Designing a minibinder for a metal-sensitive transcriptional regulator

How can a small protein cover a surface where greasy side chains lie among charged ones? Burying hydrocarbon is generally favorable, while taking a charge out of water is costly. A mostly helical site on a metal-sensitive transcriptional regulator from a Chloroflexota bacterium poses this problem.

Target sequence: MQVNVGTMLTAEARQDLLARLRRIEGQARGIQRMIEEERDCREVLNQLASVRVATQNVSRELVRGYLQGCLNRPDCVSDDMALNDLVDFIMRA

Starting binder, 84 residues: SNLTFEEIFEKVDKIKNAKDAKRVFIHVRLKVLDFLDEAGDDNPEAKEELDRLQKEFIAALDAGDIEEIKKILREILRVMQENS

The predicted pose of the binder on its target:
């Protein structure tokens, strides 16, 4: 991907995304323990659904941070940027 | 920092070229992200329509069809207003 998200994010936005990912990491470890303990499959599926929602939220926040950063840069939508790559990234959220 | 719908409609009216359209689309996309956060799961039809319209925006931008670009951006904004 030619879009460099890392240069568009504020330090605050970056730290928020990392914190969200750490929470997802903890949720995944919790699911591992539930499976090892042979917990009810419905309980495991509920936790997997929570991880899916959390991951979707991370994707939206990543794109939001990029777009907000892009507004602060006059050259973000330069003629040199491949349009399909930019729009493709923006649309994945 | 987020523009209102009215402010974005005004920017759409002033689009003269593809560069203008890309800049305005950033504002439109930020509104779409807000809509998806608040209403998207409750309104799958609006979510699907917004996805279709955003893909049509790409095609219109590739074609350089400024009036079609403006029409599509207005439609995206209206879908969100009507389903909020």
């Amino acid at each position: 991907m030619q879009v460099n998200v890392g240069t568009m994010l504020t330090a605050e936005a970056r730290q928020d995304l990392l914190a969200r990912l750490r929470r997802i990491e903890g949720q995944a470890r919790g699911i591992q323990r539930m499976i090892e303990e042979e917990r009810d499959c419905r309980e495991v599926l509920n936790q997997l659904a929570s991880v899916r929602v959390a991951t979707q939220n991370v994707s939206r926040e990543l794109v939001r941070g990029y777009l907000q950063g892009c507004l602060n840069r006059p050259d973000c939508v330069s003629d040199d940027m491949a349009l399909n790559d930019l729009v493709d990234f923006i649309m994945r959220a | 920092s987020n523009l209102t719908f009215e402010e974005i409609f005004e920017k759409v009216d002033k689009i003269k070229n593809a560069k203008d359209a890309k800049r305005v689309f950033i504002h439109v996309r930020l509104k779409v992200l807000d809509f998806l956060d608040e209403a998207g799961d409750d309104n799958p039809e609006a979510k699907e329509e917004l996805d279709r319209l955003q893909k049509e925006f790409i095609a219109a931008l590739d074609a350089g069809d400024i009036e079609e670009i403006k029409k599509i951006l207005r439609e995206i904004l209206r879908v969100m207003q009507e389903n909020s």

All structures and shifts in binding here come from computation, not measurement. Each round changes the current lead, the best binder so far.

1. What follows from D to E at position 51, in the binder's third helix? Predicted affinity is about the same, and the starting design remains the lead. Neither acid makes a lasting contact with the target.

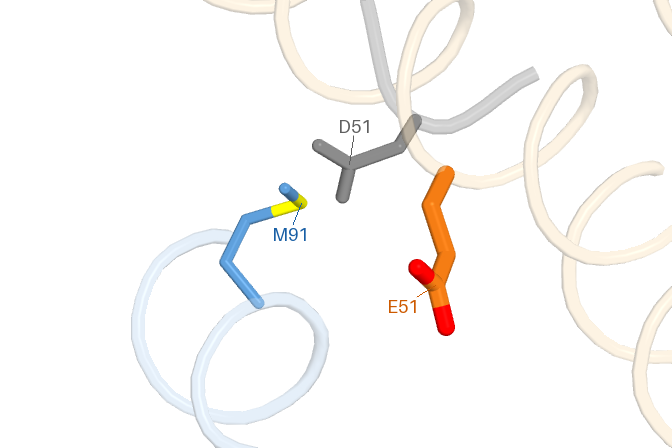
D to E at position 51 near target M91, with the old side chain gray, the new one orange and the target blue. In every panel, a dashed line is a polar contact in that particular model; only those that persist from model to model count as bonds in the text.

2. How does L to N at position 30, in the second helix, fare? It is predicted to destabilize the complex greatly and is dropped. Leucine rests against target R64 and L67, whereas asparagine hydrogen-bonds to target Q68. Binder R29 also loses touch with target L67. The polar bond seems a poor trade for nonpolar contact.

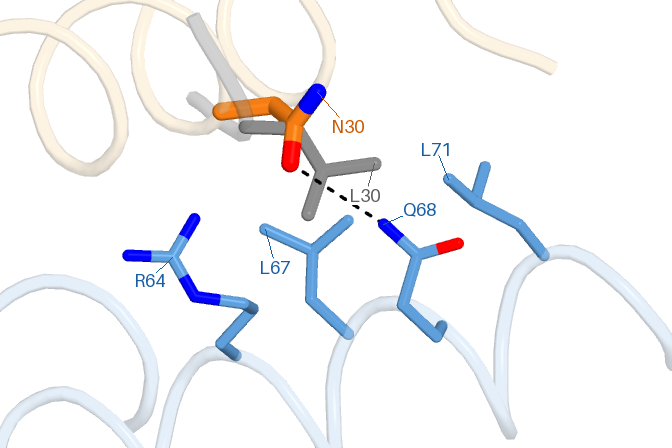
L to N at position 30, with target R64, L67, Q68 and L71.

3. What if the second helix takes K to E at position 19, L to F at 30, L to K at 33 and D to E at 34? This variant is predicted to bind far more weakly and is set aside. In the lead, the leucines cover target R60, V63, R64 and L67, and binder D34 pairs with target R64. The variant cannot be placed reliably, so its contacts are unknown.

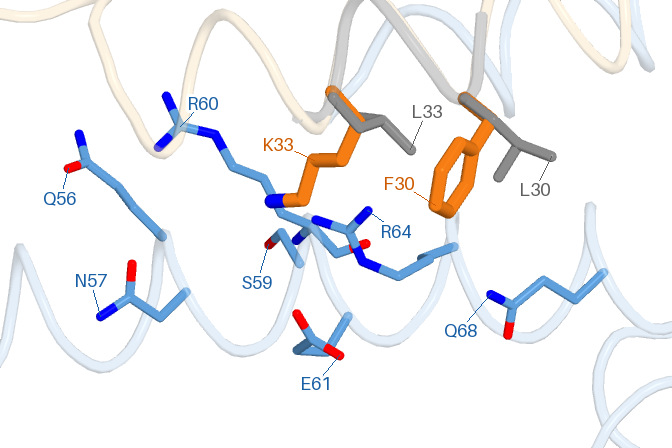
L to F at position 30 and L to K at 33, overlaid on the earlier pose near target R60, R64 and Q68.

4. What about K to F at position 19, K to L at 22, L to D at 33 and K to E at 47? The set is expected to hurt badly and is discarded. It replaces binder K22, which touches target L83, and puts a charge where leucine meets target V63. The new binding geometry is uncertain, and no single change can be blamed.

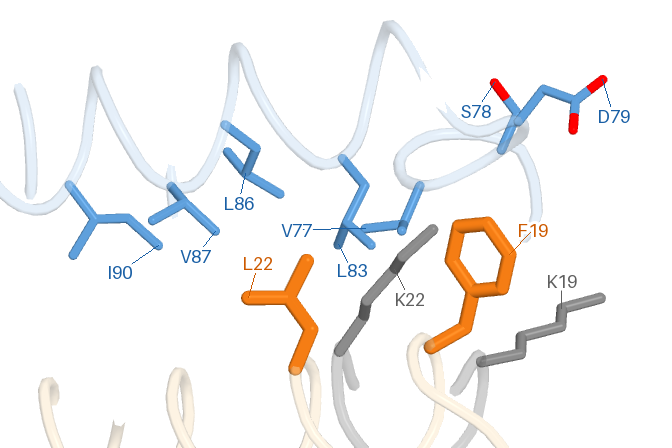
K to L at position 22 and K to F at 19, with target V77, D79 and L83.

5. Does I to T at position 58, in the third helix, matter? It is predicted to be harmless, and the lead stands. Isoleucine grazes target V87, and threonine grazes target N84. The binder shifts, gaining contacts with target L71 and N84 while losing others with L83 and I90, which may balance out.

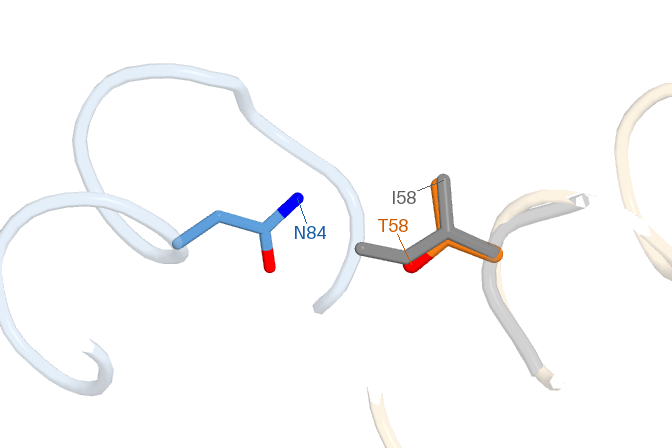
I to T at position 58 near target N84, with the old binder overlaid on the new pose.

6. What does R to Y at position 29, in the second helix, do? Predicted affinity holds roughly level, so arginine stays. Tyrosine keeps contact with target L67 and I90 and adds V63, perhaps offsetting the lost hydrogen bond to the target's I90 backbone.

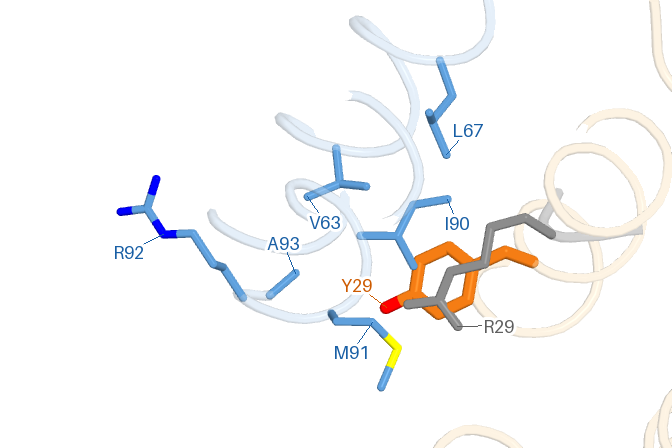
R to Y at position 29, with target V63, L67 and I90.

7. What comes of L to H at position 33, one turn along? The change is predicted to be very harmful and is rejected. Histidine still meets target R60 and V63 but loses R64. Its polar ring probably fits this patch less well than leucine, which can lie against valine and the hydrocarbon stems of the arginines.

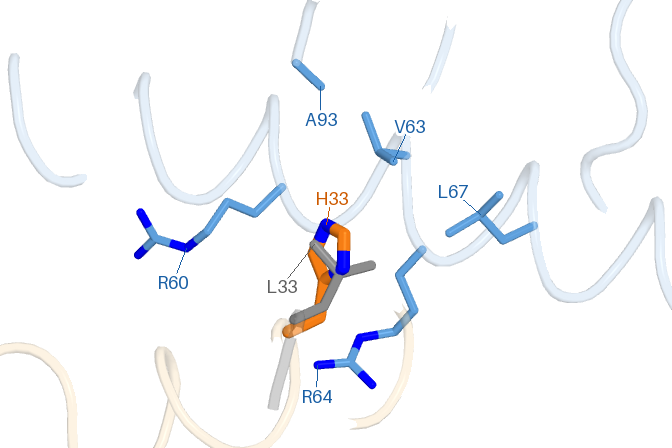
L to H at position 33, with target R60, V63 and R64.

8. How does reversing a charge, R to E at position 29, turn out? It is predicted to stabilize the complex, and this design becomes the current lead. Glutamate still touches target I90 but gives up the backbone bond and target L67. The binder shifts: its K22 leaves target L83, while its R23 settles against target L71 and hydrogen-bonds to the backbone of L71 and R73. The gain may come from this repositioning.

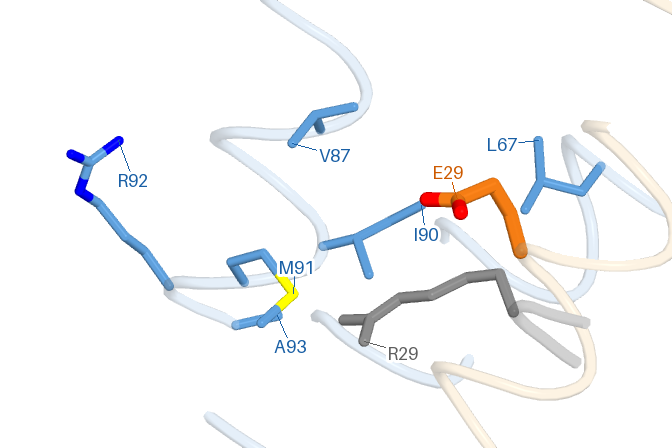
R to E at position 29, with target L67, I90 and R92.

9. Is binding affected by N to T at position 17, in a loop? The change is expected neither to help nor to hurt and is not kept. Neither residue steadily engages the target.

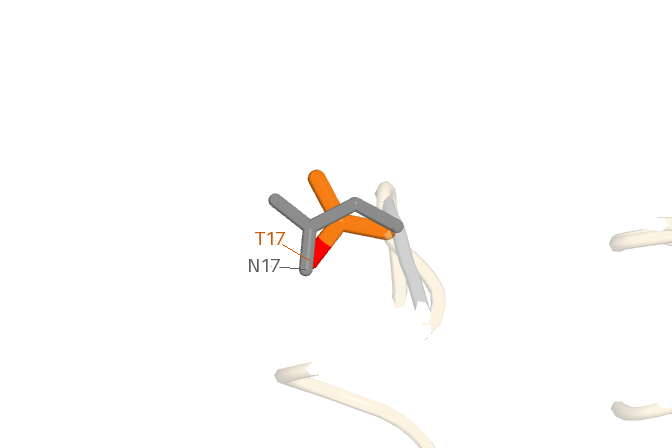
N to T at position 17, with no target residue close enough to draw.

10. And S to N at position 1? Predicted affinity is essentially unchanged, so serine remains. This end of the chain has no lasting target contact either way.

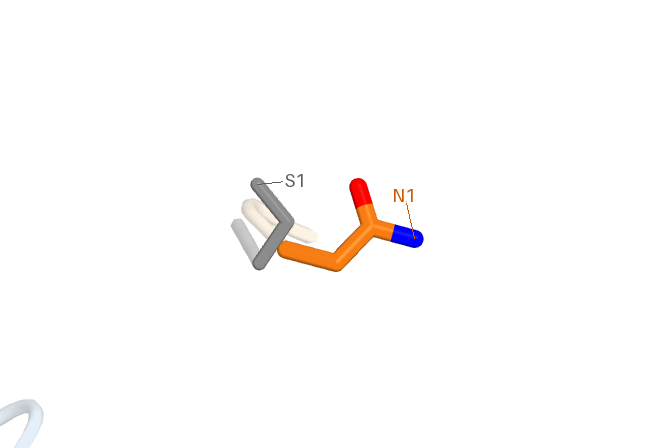
S to N at position 1, with no target residue in range.

11. What results from R to K at position 23, L to K at 33, D to N at 34 and L to Y at 36? Predicted affinity is much lower, and the lead is retained. The binder loses its bonds to the target's L71 and R73 backbone and the salt bridge from position 34 to target R64. Its K33 brings positive charge near target R60, and its Y36 keeps target I90 but not M91. Any of these could contribute.

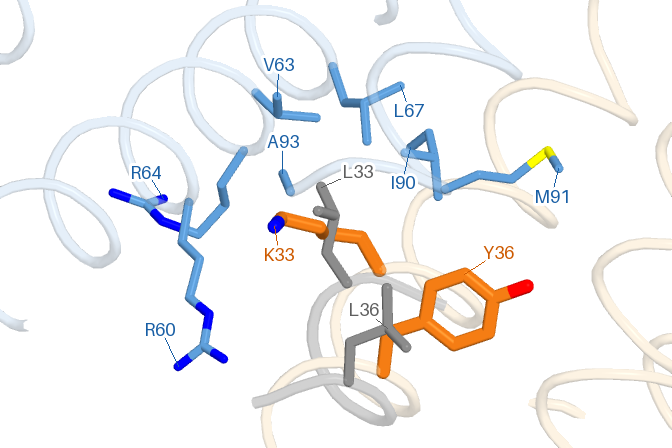
L to K at position 33 and L to Y at 36, with target R60, V63 and I90.

12. What is the effect of F to R at position 9, in the first helix? It is predicted to be neutral for binding and is left behind. Despite their different chemistry, neither side chain holds on to the target.

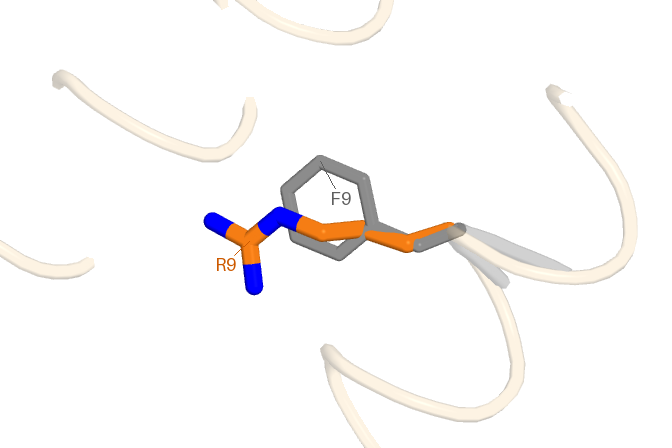
F to R at position 9, with no target residue near enough to show.

13. How do E to L at position 29, Q to L at 54, K to Y at 55 and M to L at 80 fare together? The variant is predicted to bind more tightly and becomes the current lead. Binder L29 reaches target L86 as well as I90, binder L54 keeps glutamine's contacts with target V87 and M91, and binder Y55 and I58 gain contact with target V87. Position 80, in the fourth helix, stays out of the interface. Better coverage of this greasy patch is a plausible cause, though no change is isolated.

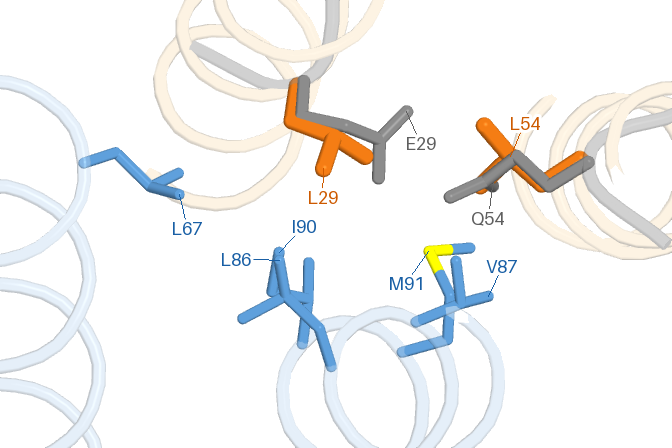
E to L at position 29 and Q to L at 54, with target L86, V87, I90 and M91.

14. What happens with K to F at position 22, D to Q at 37, D to Y at 51 and I to H at 58? Together they are expected to hurt, and none is kept. The new rings touch target residues including C70, M91 and N84, and some form hydrogen bonds. However, salt bridges disappear between binder K22 and target D79, binder D37 and target R60 and R64, and binder D51 and target R92. Those losses may outweigh the gains.

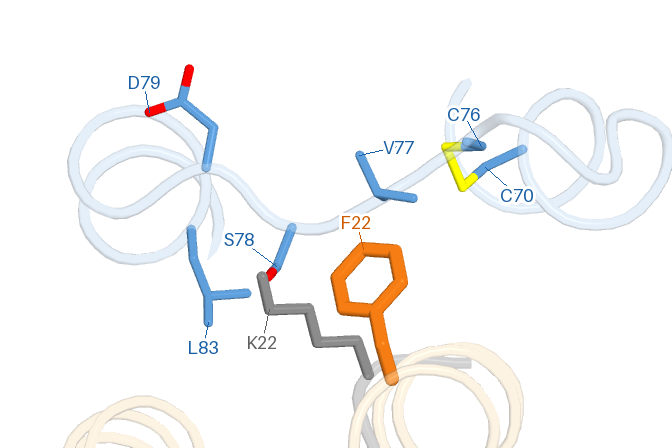
K to F at position 22, with target C70, C76, V77, S78 and D79.

15. What does L to W at position 29 bring? Predicted affinity is lower, so leucine stays. Tryptophan keeps target I90 but trades L86 for L67, and binder R23 loses its bond to the target's R73 backbone. Bulk may be the trouble, since arginine and tyrosine here also belong to designs that trail those with glutamate or leucine.

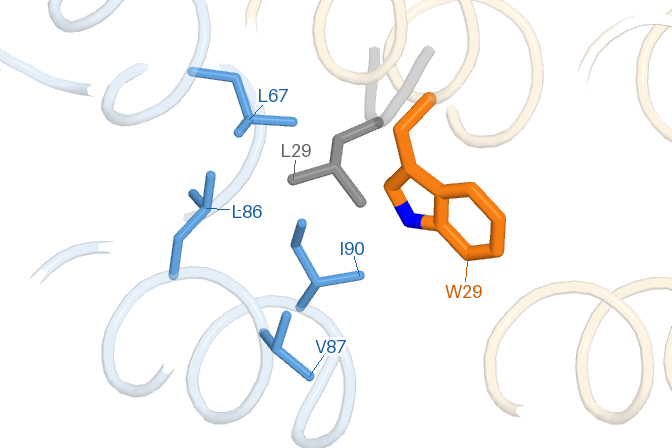
L to W at position 29, with target L67, L86 and I90.

16. Does H to L at position 27, in the second helix, make a difference? The variant is predicted to bind about as tightly, and histidine is retained. Both side chains lean on target L71, which apparently accepts either.

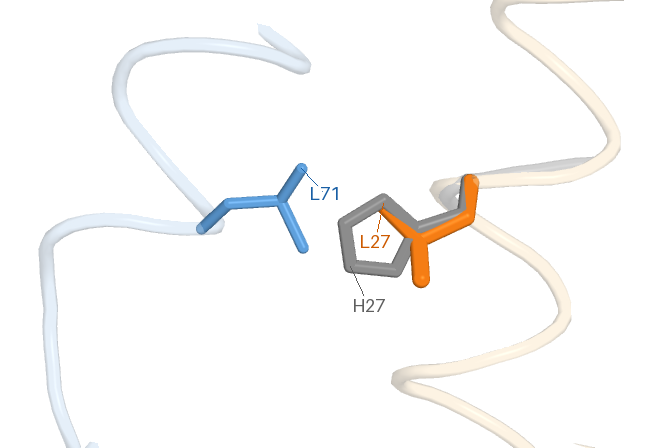
H to L at position 27, with target L71.

The best design is the lead from round 13, with predicted affinity far above that of the start. It carries R to L at position 29, Q to L at 54, K to Y at 55 and M to L at 80, and its interface is modelled with confidence.

Final sequence: SNLTFEEIFEKVDKIKNAKDAKRVFIHVLLKVLDFLDEAGDDNPEAKEELDRLLYEFIAALDAGDIEEIKKILREILRVLQENS

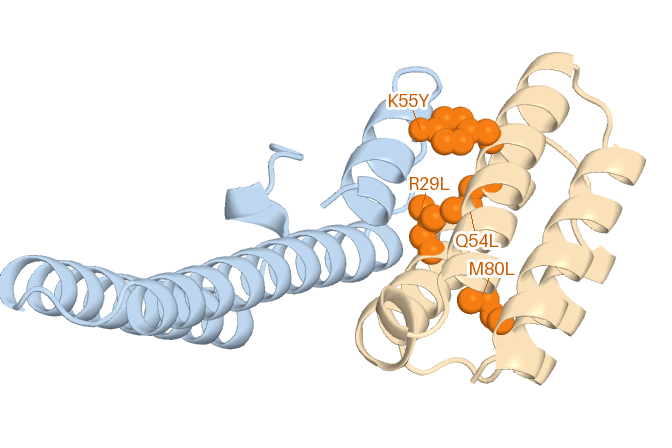
The final complex, with the target pale blue, the binder pale orange and side chains that differ from the start as orange spheres.

The predictions favor a second helix with leucines at positions 30 and 33, set against the target's R60, V63, R64 and L67. They favor a moderately sized side chain at binder position 29, with leucine there joining binder L54 and Y55 over target L86, V87, I90 and M91.

Around this core, the favored binder has acids at 34 and 37 for target R64 and R60, an acid at 51 for target R92, lysine at 22 for target D79, and arginine at 23 for the target's backbone. Support for these comes from modelled contacts and combined changes, so it is less certain.

The predictions argue against polar replacements at binder positions 30 and 33, tryptophan at 29, and giving up salt bridges for added ring contacts. The changes tried away from the interface, at 1, 9 and 17, offer no predicted gain.